Substitutions in an antibody Fv against a Pseudaeromonas glutaredoxin

The target was a GrxA family glutaredoxin from Pseudaeromonas, a type of small protein that exchanges thiols and disulfides. The site covered its CPYC motif and the surrounding helices and loops.

Target sequence: MEKVTIYGKPMCPYCDMAVSVCRQKGFEFEYIDIFAKQMSIADLHDIVGKPVRTVPQIFVGDQHIGGYTDFAAWLTEQGQA

Starting Fv: VH: QVQLVQSGAEVKKPGSSVKVSCKASGGSIRDFAISWVRQAPGQGLEWMGWIDSRFSYANYAQKFQGRVIITADESSNTAYMELNSLKSEDTAVYYCAKMDIGEVTFDNDDNNGAFDIWGQGTMVTVSS VL: DIVLTQTPLSLPVSLGDQASISCRSSQSLLTYYGKNLLHWYLQKPGQSPKLLIYKASNRFSGVPDRFSGSGSGTDFTLKISRVEAEDLGVYFCSQSFNFKAFTFGAGTKLELK

The two are predicted to dock like this:
């Protein structure tokens, strides 16, 4: 399974949930705190390749999965739910 | 309109376990988190933990870590709370509640976390 | 854990009175973008708690406008402009600022003199 990358920020329950799911499932992952990185919304838009306003934003390898709801749906599709 | 209906009252002996169910109707438990809160007789409210059913992941209050198991079954639209190693101090009404975790955006840090819909409560009595 | 201290613990009133209930937090509940994650519930005798006010000042759907919430940071107030019989019960504040450790105040019993 390719590495999961999670872009999140403080005070975000679903960011914490996405990290916790990765730990529980044993996925290799990296958490990127967009505040600690001093990222703008434009920076996040550029990384994702389209306009986004919500966190978390989740990648598996180079593939943008989406936010928390999209990650949950993606895991179900992979038989990992 | 979402409704939460809980299983009936239980009488348990010390050292046993109890499992309380919380069935949702009028909405899917995939769309919201479920918290569990208890209230001992004549006492205030005590949060136990919450679950998001889509990941079967639960977050537990430190006091209950290791004794409580919170689960959910999307196919039956039901959440469960199991409390192990029961003591007389665990005698309480146990509530499930819908928790609205607000959407978090780049310019919003509002997690919202209010409990807007509550089950009717389940009395659990622990006595010899 | 964030401690919520409610005062008074018991509030005797006559119907039609104004009532005011305080909730003080051991730390600020104000988020970076200016939201206060403090909520108010009413529990009537023999019933489940019901949400009245969320995020300090927002009335939940169906809650009469005689209920209002105010405050910020550490000091919060629930006000009832004209107490009605259906308002009697125990009022709880709660915080969701720490979503890993939700806590409640001890409650304020609103009761007839």
């Amino acid at each position: 399974m390719e590495k999961v990358t999670i872009y999140g920020k403080p005070m975000c329950p679903y960011c914490d949930m996405a990290v916790s799911v990765c730990r529980q499932k044993g996925f290799e992952f990296e958490y990127i705190d967009i505040f600690a990185k001093q990222m703008s919304i434009a920076d996040l838009h550029d990384i994702v390749g389209k306009p986004v306003r919500t966190v978390p934003q989740i990648f598996v390898g180079d593939q943008h999965i989406g936010g928390y709801t999209d990650f949950a749906a993606w895991l179900t599709e992979q038989g990992q739910a | 309109q979402v409704q939460l209906v809980q299983s009936g009252a239980e009488v348990k002996k010390p050292g046993s376990s109890v499992k309380v169910s919380c069935k949702a109707s009028g909405g899917s438990i995939r769309d919201f988190a479920i918290s569990w809160v208890r209230q001992a007789p004549g006492q205030g409210l005590e949060w136990m933990g919450w679950i998001d059913s889509r990941f079967s992941y639960a977050n537990y209050a430190q006091k209950f870590q290791g004794r409580v198991i919170i689960t959910a079954d999307e196919s039956s639209n039901t959440a469960y709370m199991e409390l192990n190693s029961l003591k007389s101090e665990d005698t309480a009404v146990y509530y499930c509640a819908k928790m609205d975790i607000g959407e978090v955006t780049f310019d919003n840090d509002d997690n919202n976390g209010a409990f807007d819909i509550w089950g009717q409560g389940t009395m659990v009595t622990v006595s010899s | 854990d964030i401690v919520l201290t409610q005062t008074p613990l018991s509030l005797p009133v006559s119907l039609g009175d104004q009532a005011s209930i305080s909730c003080r937090s051991s730390q600020s509940l104000l988020t970076y973008y200016g939201k206060n994650l403090l909520h108010w519930y009413l529990q009537k005798p023999g019933q489940s708690p019901k949400l009245l006010i969320y995020k300090a000042s927002n009335r939940f759907s169906g809650v009469p406008d005689r209920f209002s919430g105010s405050g910020s940071g550490t000091d919060f107030t629930l006000k009832i402009s004209r107490v009605e019989a259906e308002d009697l019960g125990v009022y709880f504040c709660s915080q969701s600022f720490n979503f890993k450790a939700f806590t409640f105040g001890a409650g304020t019993k609103l009761e007839l003199k």

Heavy and light chain residues carry the prefixes H: and L:, target residues have none, and numbering is sequential along each chain. All structures and changes in binding came from computation, not measurement. Each variant was built on the best design so far, called the working design, and only improvements were carried forward.

1. The first variant combined I to W at position H:101 with K to N at position L:100. H:I101 had rested on P13 and Y14, and L:K100 had formed a salt bridge with D16. Per the model, binding moved sharply downward from the starting design. No reliable pose emerged, so added bulk, the lost charge or both could have been responsible.

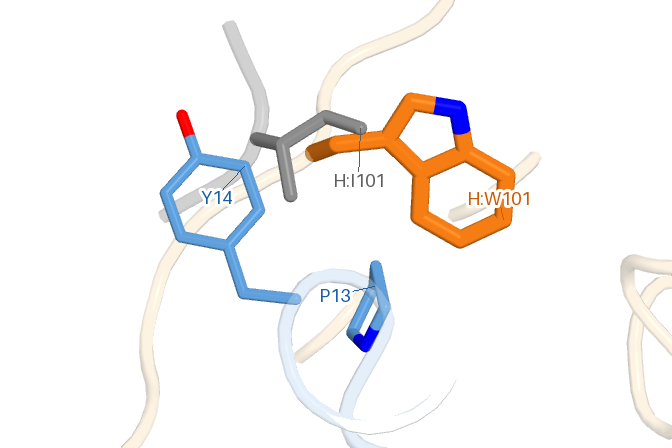
I to W at H:101 beside P13 and Y14, with the old side chain gray, the new one orange and target residues blue. These views use one predicted model apiece and draw its polar contacts as dashes; a bond that most other predictions lack is treated as absent in the text.

2. V to S at position H:104 replaced a valine that touched C12 and V55 and shared a backbone hydrogen bond with V55. The variant was predicted to perform like the working design. Serine kept the C12 contact and the backbone bond, which probably mattered more than side-chain packing on V55.

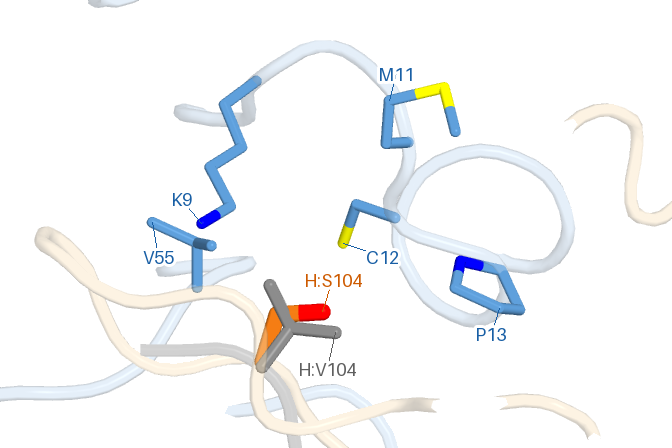
V to S at H:104, with K9, M11, C12, P13 and V55.

3. I to L at position H:101 reshaped the side chain lying against P13 and Y14. The substitution left predicted affinity about the same. Leucine reached the same residues, suggesting that a similarly sized aliphatic group served equally well.

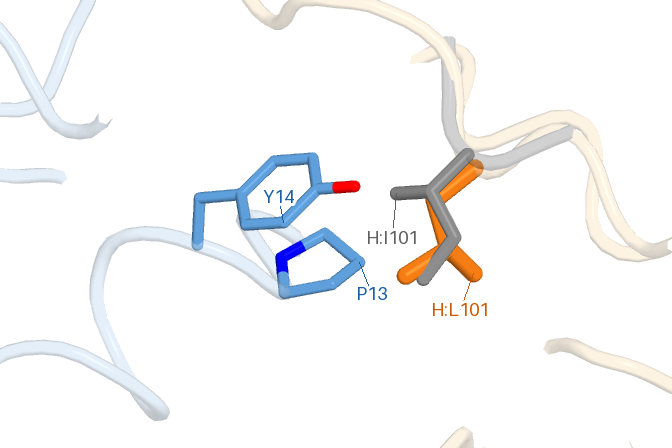
I to L at H:101, with P13 and Y14.

4. R to K at position H:54 exchanged an arginine that leaned on Y68 and hydrogen-bonded to T69. Modelled binding moved neither up nor down. Lysine only grazed T69, but H:F55 and H:E103 gained contact with Y14, perhaps compensating.

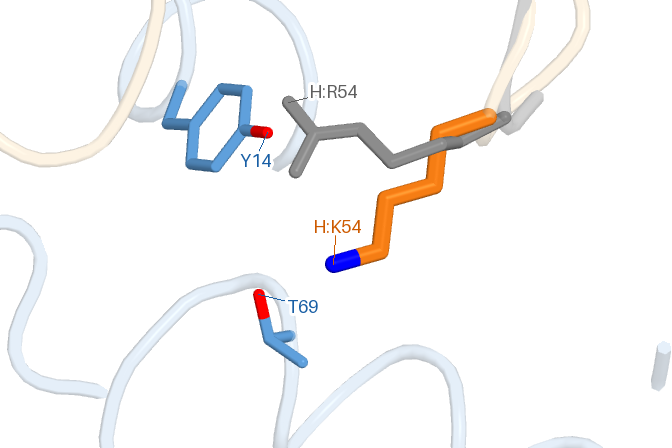
R to K at H:54 near Y14 and T69, with the old binder laid onto the new pose.

5. T to W at position H:105 enlarged a residue that touched R53 and hydrogen-bonded to K9 through its backbone. In the prediction, this variant underperformed the working design. It could not be placed with confidence; the indole may have been too large for this part of the loop.

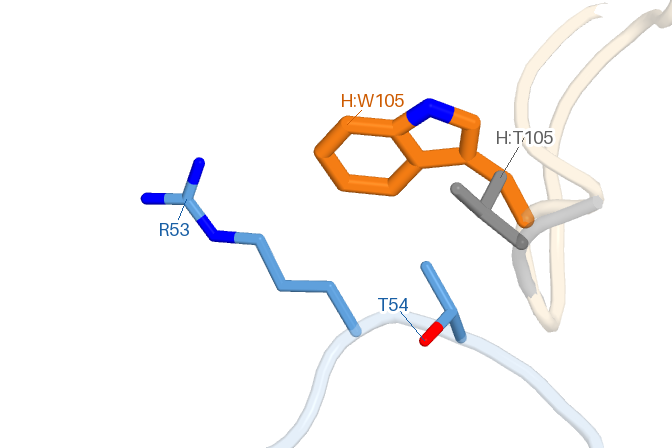
T to W at H:105, with R53 and T54.

6. W to Y at position H:50 changed the aromatic ring resting on M17. The substitution decreased predicted affinity. The pose was uncertain, but a smaller, more polar ring might have covered methionine less well.

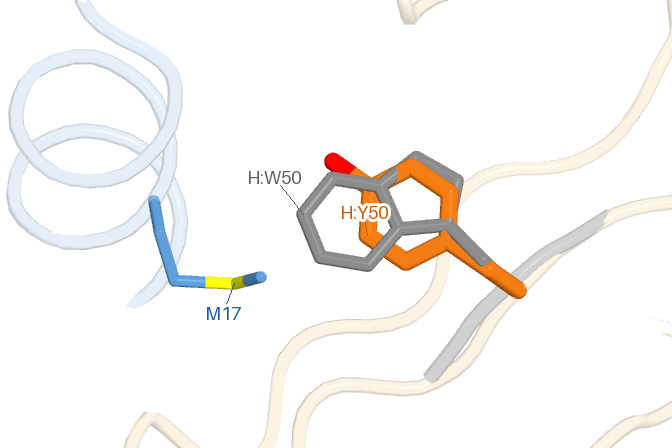
W to Y at H:50 near M17, with the variant laid onto the earlier design's pose.

7. G to K at position H:102 added a side chain where CDR-H3 had no steady target contact. Per the model, binding moved upward, and this became the working design. Lysine found no lasting partner either. Elsewhere, H:R54 gained a hydrogen bond to Y14, H:F55 reached T69 and H:N59 met M17, while H:D52 and H:R54 left Y68. The benefit was presumably indirect, through loop shape or charge.

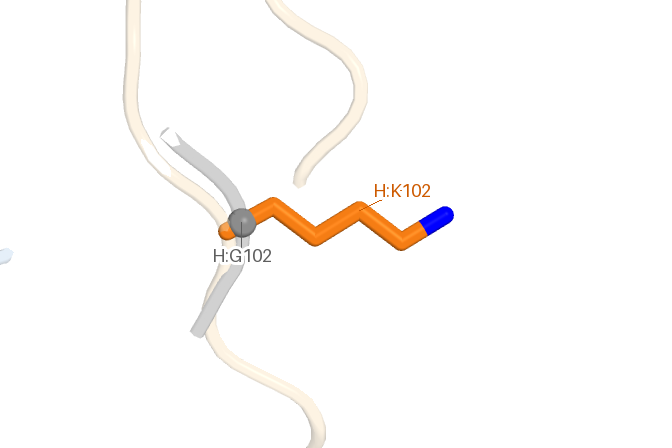
G to K at H:102, with no target residue close enough to draw.

8. Y to S at position H:57 came with D to I at position H:107. H:Y57 by then lay against V21, K25 and A81 and hydrogen-bonded to the Q80 backbone, while H:D107 skimmed K9. The variant was predicted to underperform the working design. Serine bonded to Q24, isoleucine made no stable contact, and the H:F106 and H:N108 backbones lost their bonds to K9. Lost ring packing was a plausible cost, but the substitutions were not separated.

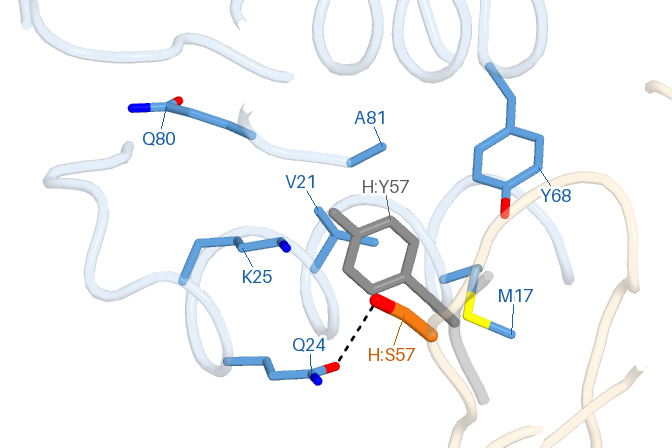
Y to S at H:57, with target residues including V21, Q24, K25, Q80 and A81.

9. T to Y at position H:105 replaced a threonine whose backbone bonded to K9. The substitution lowered computed affinity. Tyrosine kept that bond and added packing against R53 and T54, so the contacts did not explain the loss. As with tryptophan, bulk may have strained the loop.

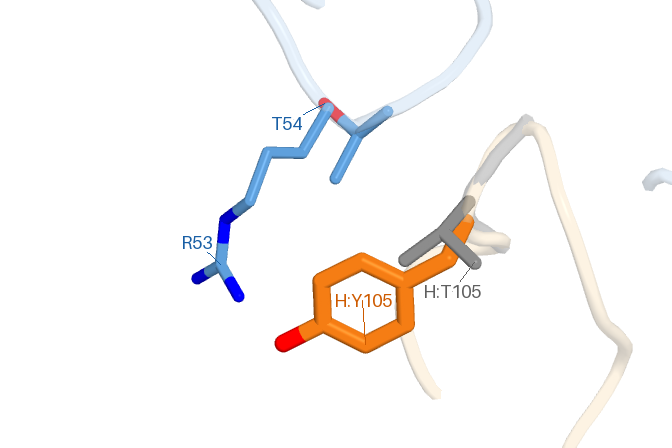
T to Y at H:105, with R53 and T54.

10. R to L at position H:54 replaced the arginine then hydrogen-bonded to Y14. Modelled binding moved downward. Leucine merely brushed T69 and A72. Since lysine had been tolerated earlier, the position seemed to prefer a long, positively charged side chain.

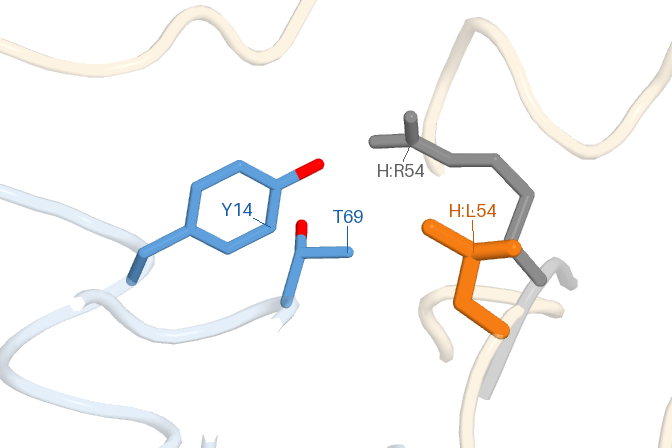
R to L at H:54, with Y14 and T69.

11. F to H at position H:55 altered a ring nestled among Y14, Y68, T69 and A72. In the model, the variant fell far short of the working design. No dependable pose was found; histidine was probably too polar for this largely hydrophobic patch.

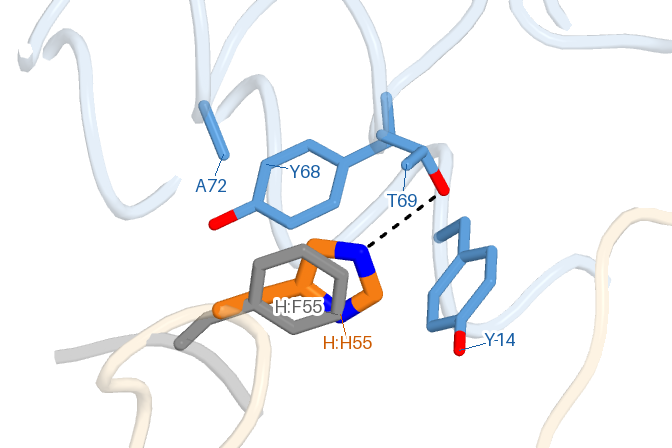
F to H at H:55, with Y14, Y68, T69 and A72.

12. Y to F at position H:57 removed the hydroxyl from a residue that touched V21, K25 and A81 and bonded to the Q80 backbone. The substitution increased predicted affinity and was kept. Phenylalanine retained the packing and added L75, although the Q80 bond and the bond from H:R54 to Y14 disappeared. A nonpolar ring likely suited the surface around V21 and L75.

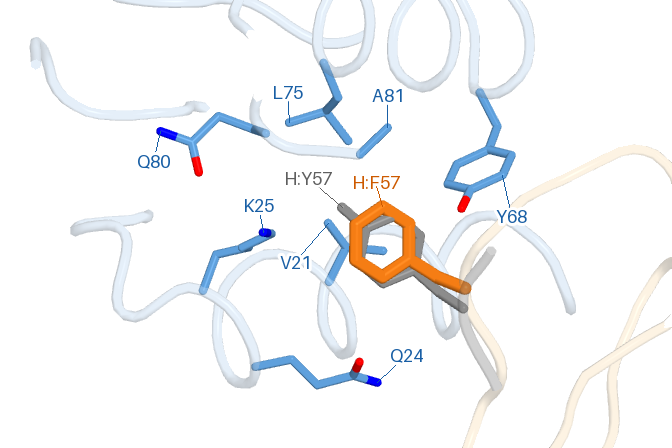
Y to F at H:57, with target residues including V21, K25, L75, Q80 and A81.

13. F to Y at position L:99 added a hydroxyl to a ring lying on M11 and P13. Per the model, binding moved downward. Tyrosine gained hydrogen bonds to D16 and the C12 backbone, but H:W50 lost P13 and H:F55 lost Y14 and T69. Satisfying the hydroxyl may have disturbed heavy chain packing.

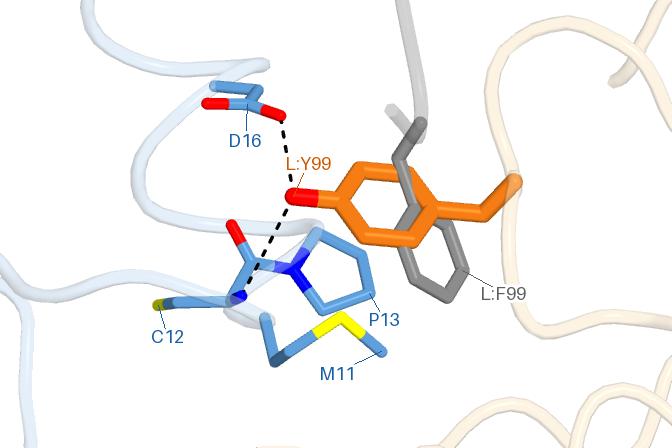
F to Y at L:99, with M11, C12, P13 and D16.

14. F to I at position H:106 replaced a residue set against I34, M39, S40 and I41, whose backbone bonded to K9 and R53. This variant was predicted to underperform the working design. Isoleucine kept I34, I41 and the R53 bond and reached L44, but gave up M39, S40 and the K9 bond, apparently a poor trade in this loop.

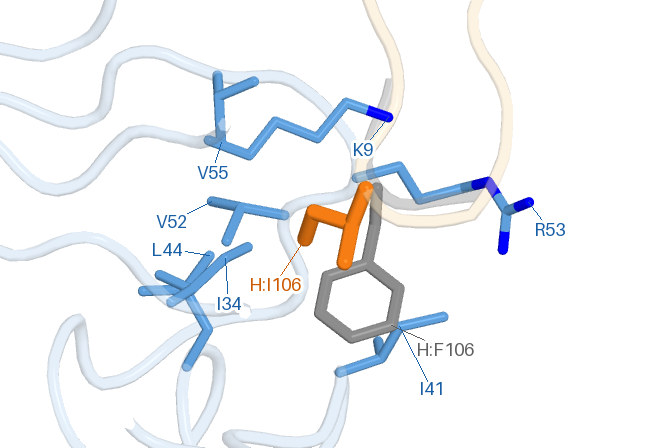
F to I at H:106, with target residues including K9, I34, I41, L44 and R53.

15. T to R at position H:105 put a charge on the residue whose backbone bonded to K9. The substitution decreased modelled affinity. The bond survived, but arginine sat close to the likewise positive R53. Repulsion may have contributed, though size was the feature it shared with tryptophan and tyrosine.

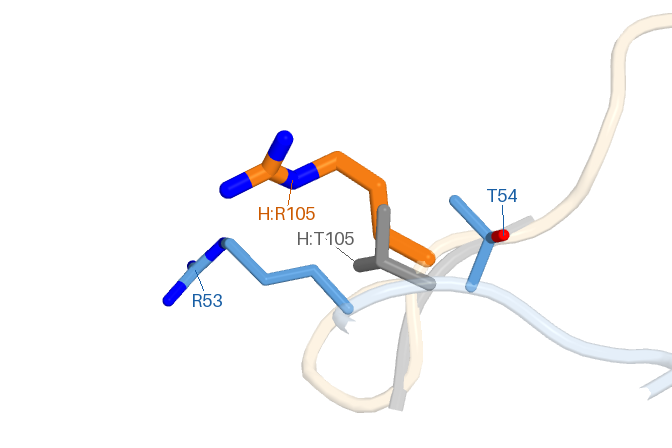
T to R at H:105, with R53 and T54.

16. V to S at position H:104 was paired with F to I at position H:106. Valine had touched K9, C12 and V55, and phenylalanine I34, M39, S40 and I41. Computed binding moved upward, and both substitutions entered the working design. Serine touched C12, isoleucine met I34, I41, L44, R53 and T54, and the backbone bonds to V55 and R53 held. H:D52 also regained Y68. Alone, serine had been neutral in the starting design and isoleucine unfavorable in variant 14, so the smaller residue at H:104 may have let isoleucine settle better.

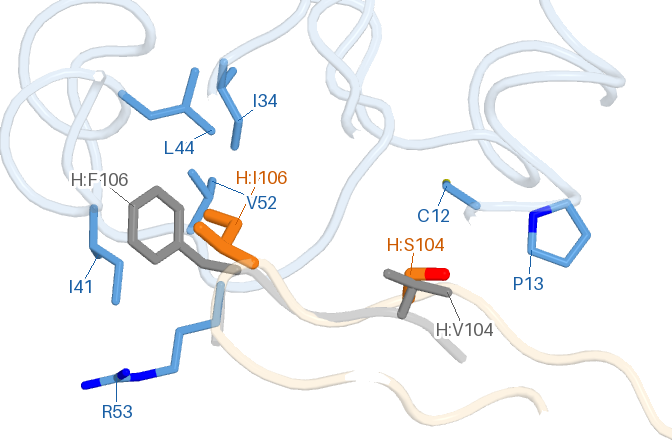
V to S at H:104 and F to I at H:106, with target residues including C12, I34, I41, L44 and R53.

17. R to K at position H:54 accompanied F to Y at position H:57. Arginine had hydrogen-bonded to Y14, and phenylalanine had sat among M17, V21, Y68, A72 and L75. The variant was predicted to underperform the working design by a wide margin. Lysine had no stable contact, tyrosine touched only M17 and S20, and H:D52 lost Y68. The hydroxyl may have driven the ring from its hydrophobic seat, consistent with variant 12, though lysine could also have contributed.

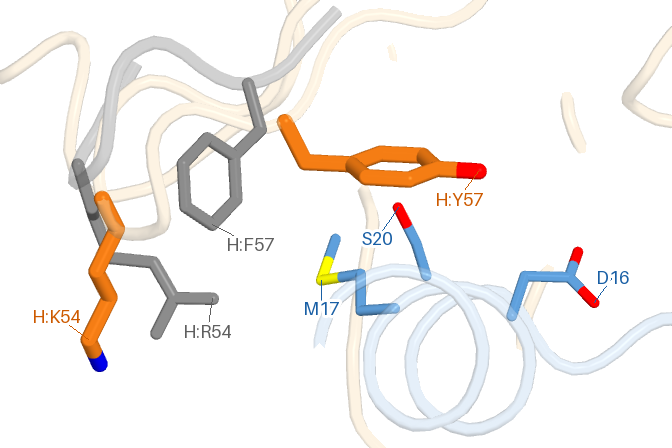
R to K at H:54 and F to Y at H:57, with D16, M17 and S20 drawn and the old binder laid onto the new pose.

18. F to Y at position L:99 was tried in the updated working design, where the ring still rested on M11 and P13. The substitution greatly decreased predicted affinity. Tyrosine added contact with D16 but no hydrogen bond, while H:D52 and H:F57 lost Y68. Again, a hydroxyl here seemed to unsettle the heavy chain.

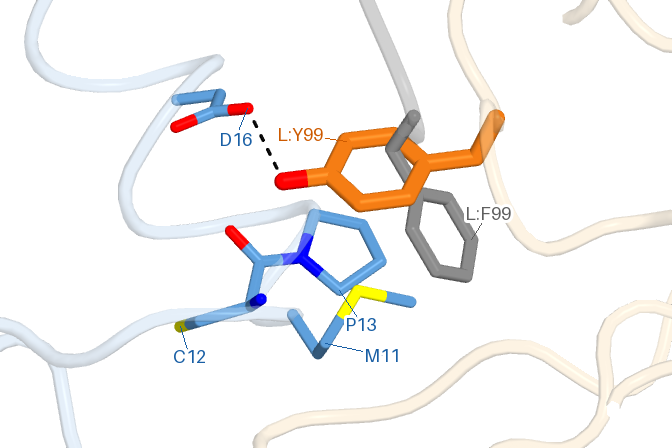
F to Y at L:99, beside M11, C12, P13 and D16.

The best design was variant 16, carrying Y to F at H:57, G to K at H:102, V to S at H:104 and F to I at H:106. It was predicted to bind far better than the start, with moderate confidence in its modelled interface.

Final Fv: VH: QVQLVQSGAEVKKPGSSVKVSCKASGGSIRDFAISWVRQAPGQGLEWMGWIDSRFSFANYAQKFQGRVIITADESSNTAYMELNSLKSEDTAVYYCAKMDIKESTIDNDDNNGAFDIWGQGTMVTVSS VL: DIVLTQTPLSLPVSLGDQASISCRSSQSLLTYYGKNLLHWYLQKPGQSPKLLIYKASNRFSGVPDRFSGSGSGTDFTLKISRVEAEDLGVYFCSQSFNFKAFTFGAGTKLELK

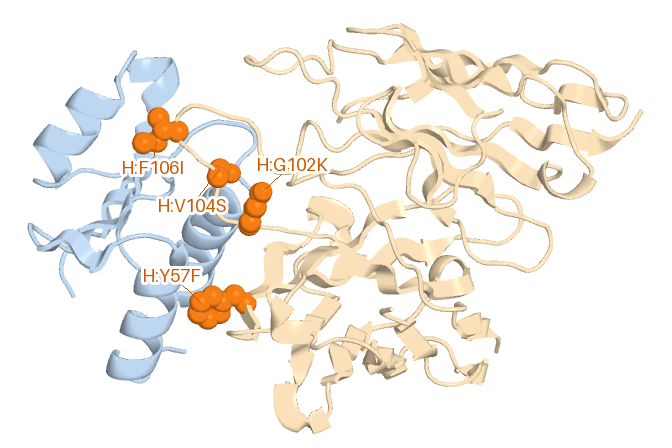
The final complex, with the target pale blue, the binder pale orange and side chains that differ from the start as orange spheres.

For this target, the predictions favored hydrophobic rings against the helices: tryptophan at H:50 over P13, Y14 and M17, phenylalanine at H:55 against Y68, T69 and A72, and phenylalanine at H:57 reaching V21 and L75. They also favored phenylalanine at L:99, on M11 and P13, and a positive side chain at H:54.

In CDR-H3, they favored a loop whose backbone bonded to K9, R53 and V55. It carried a medium aliphatic residue at H:101, lysine rather than glycine at H:102, the small threonine at H:105, and isoleucine at H:106 against I34, I41 and L44, provided serine occupied H:104. They argued against bulk at H:105, leucine at H:54, and more polar rings at H:50, H:55, H:57 or L:99, even where these offered extra hydrogen bonds.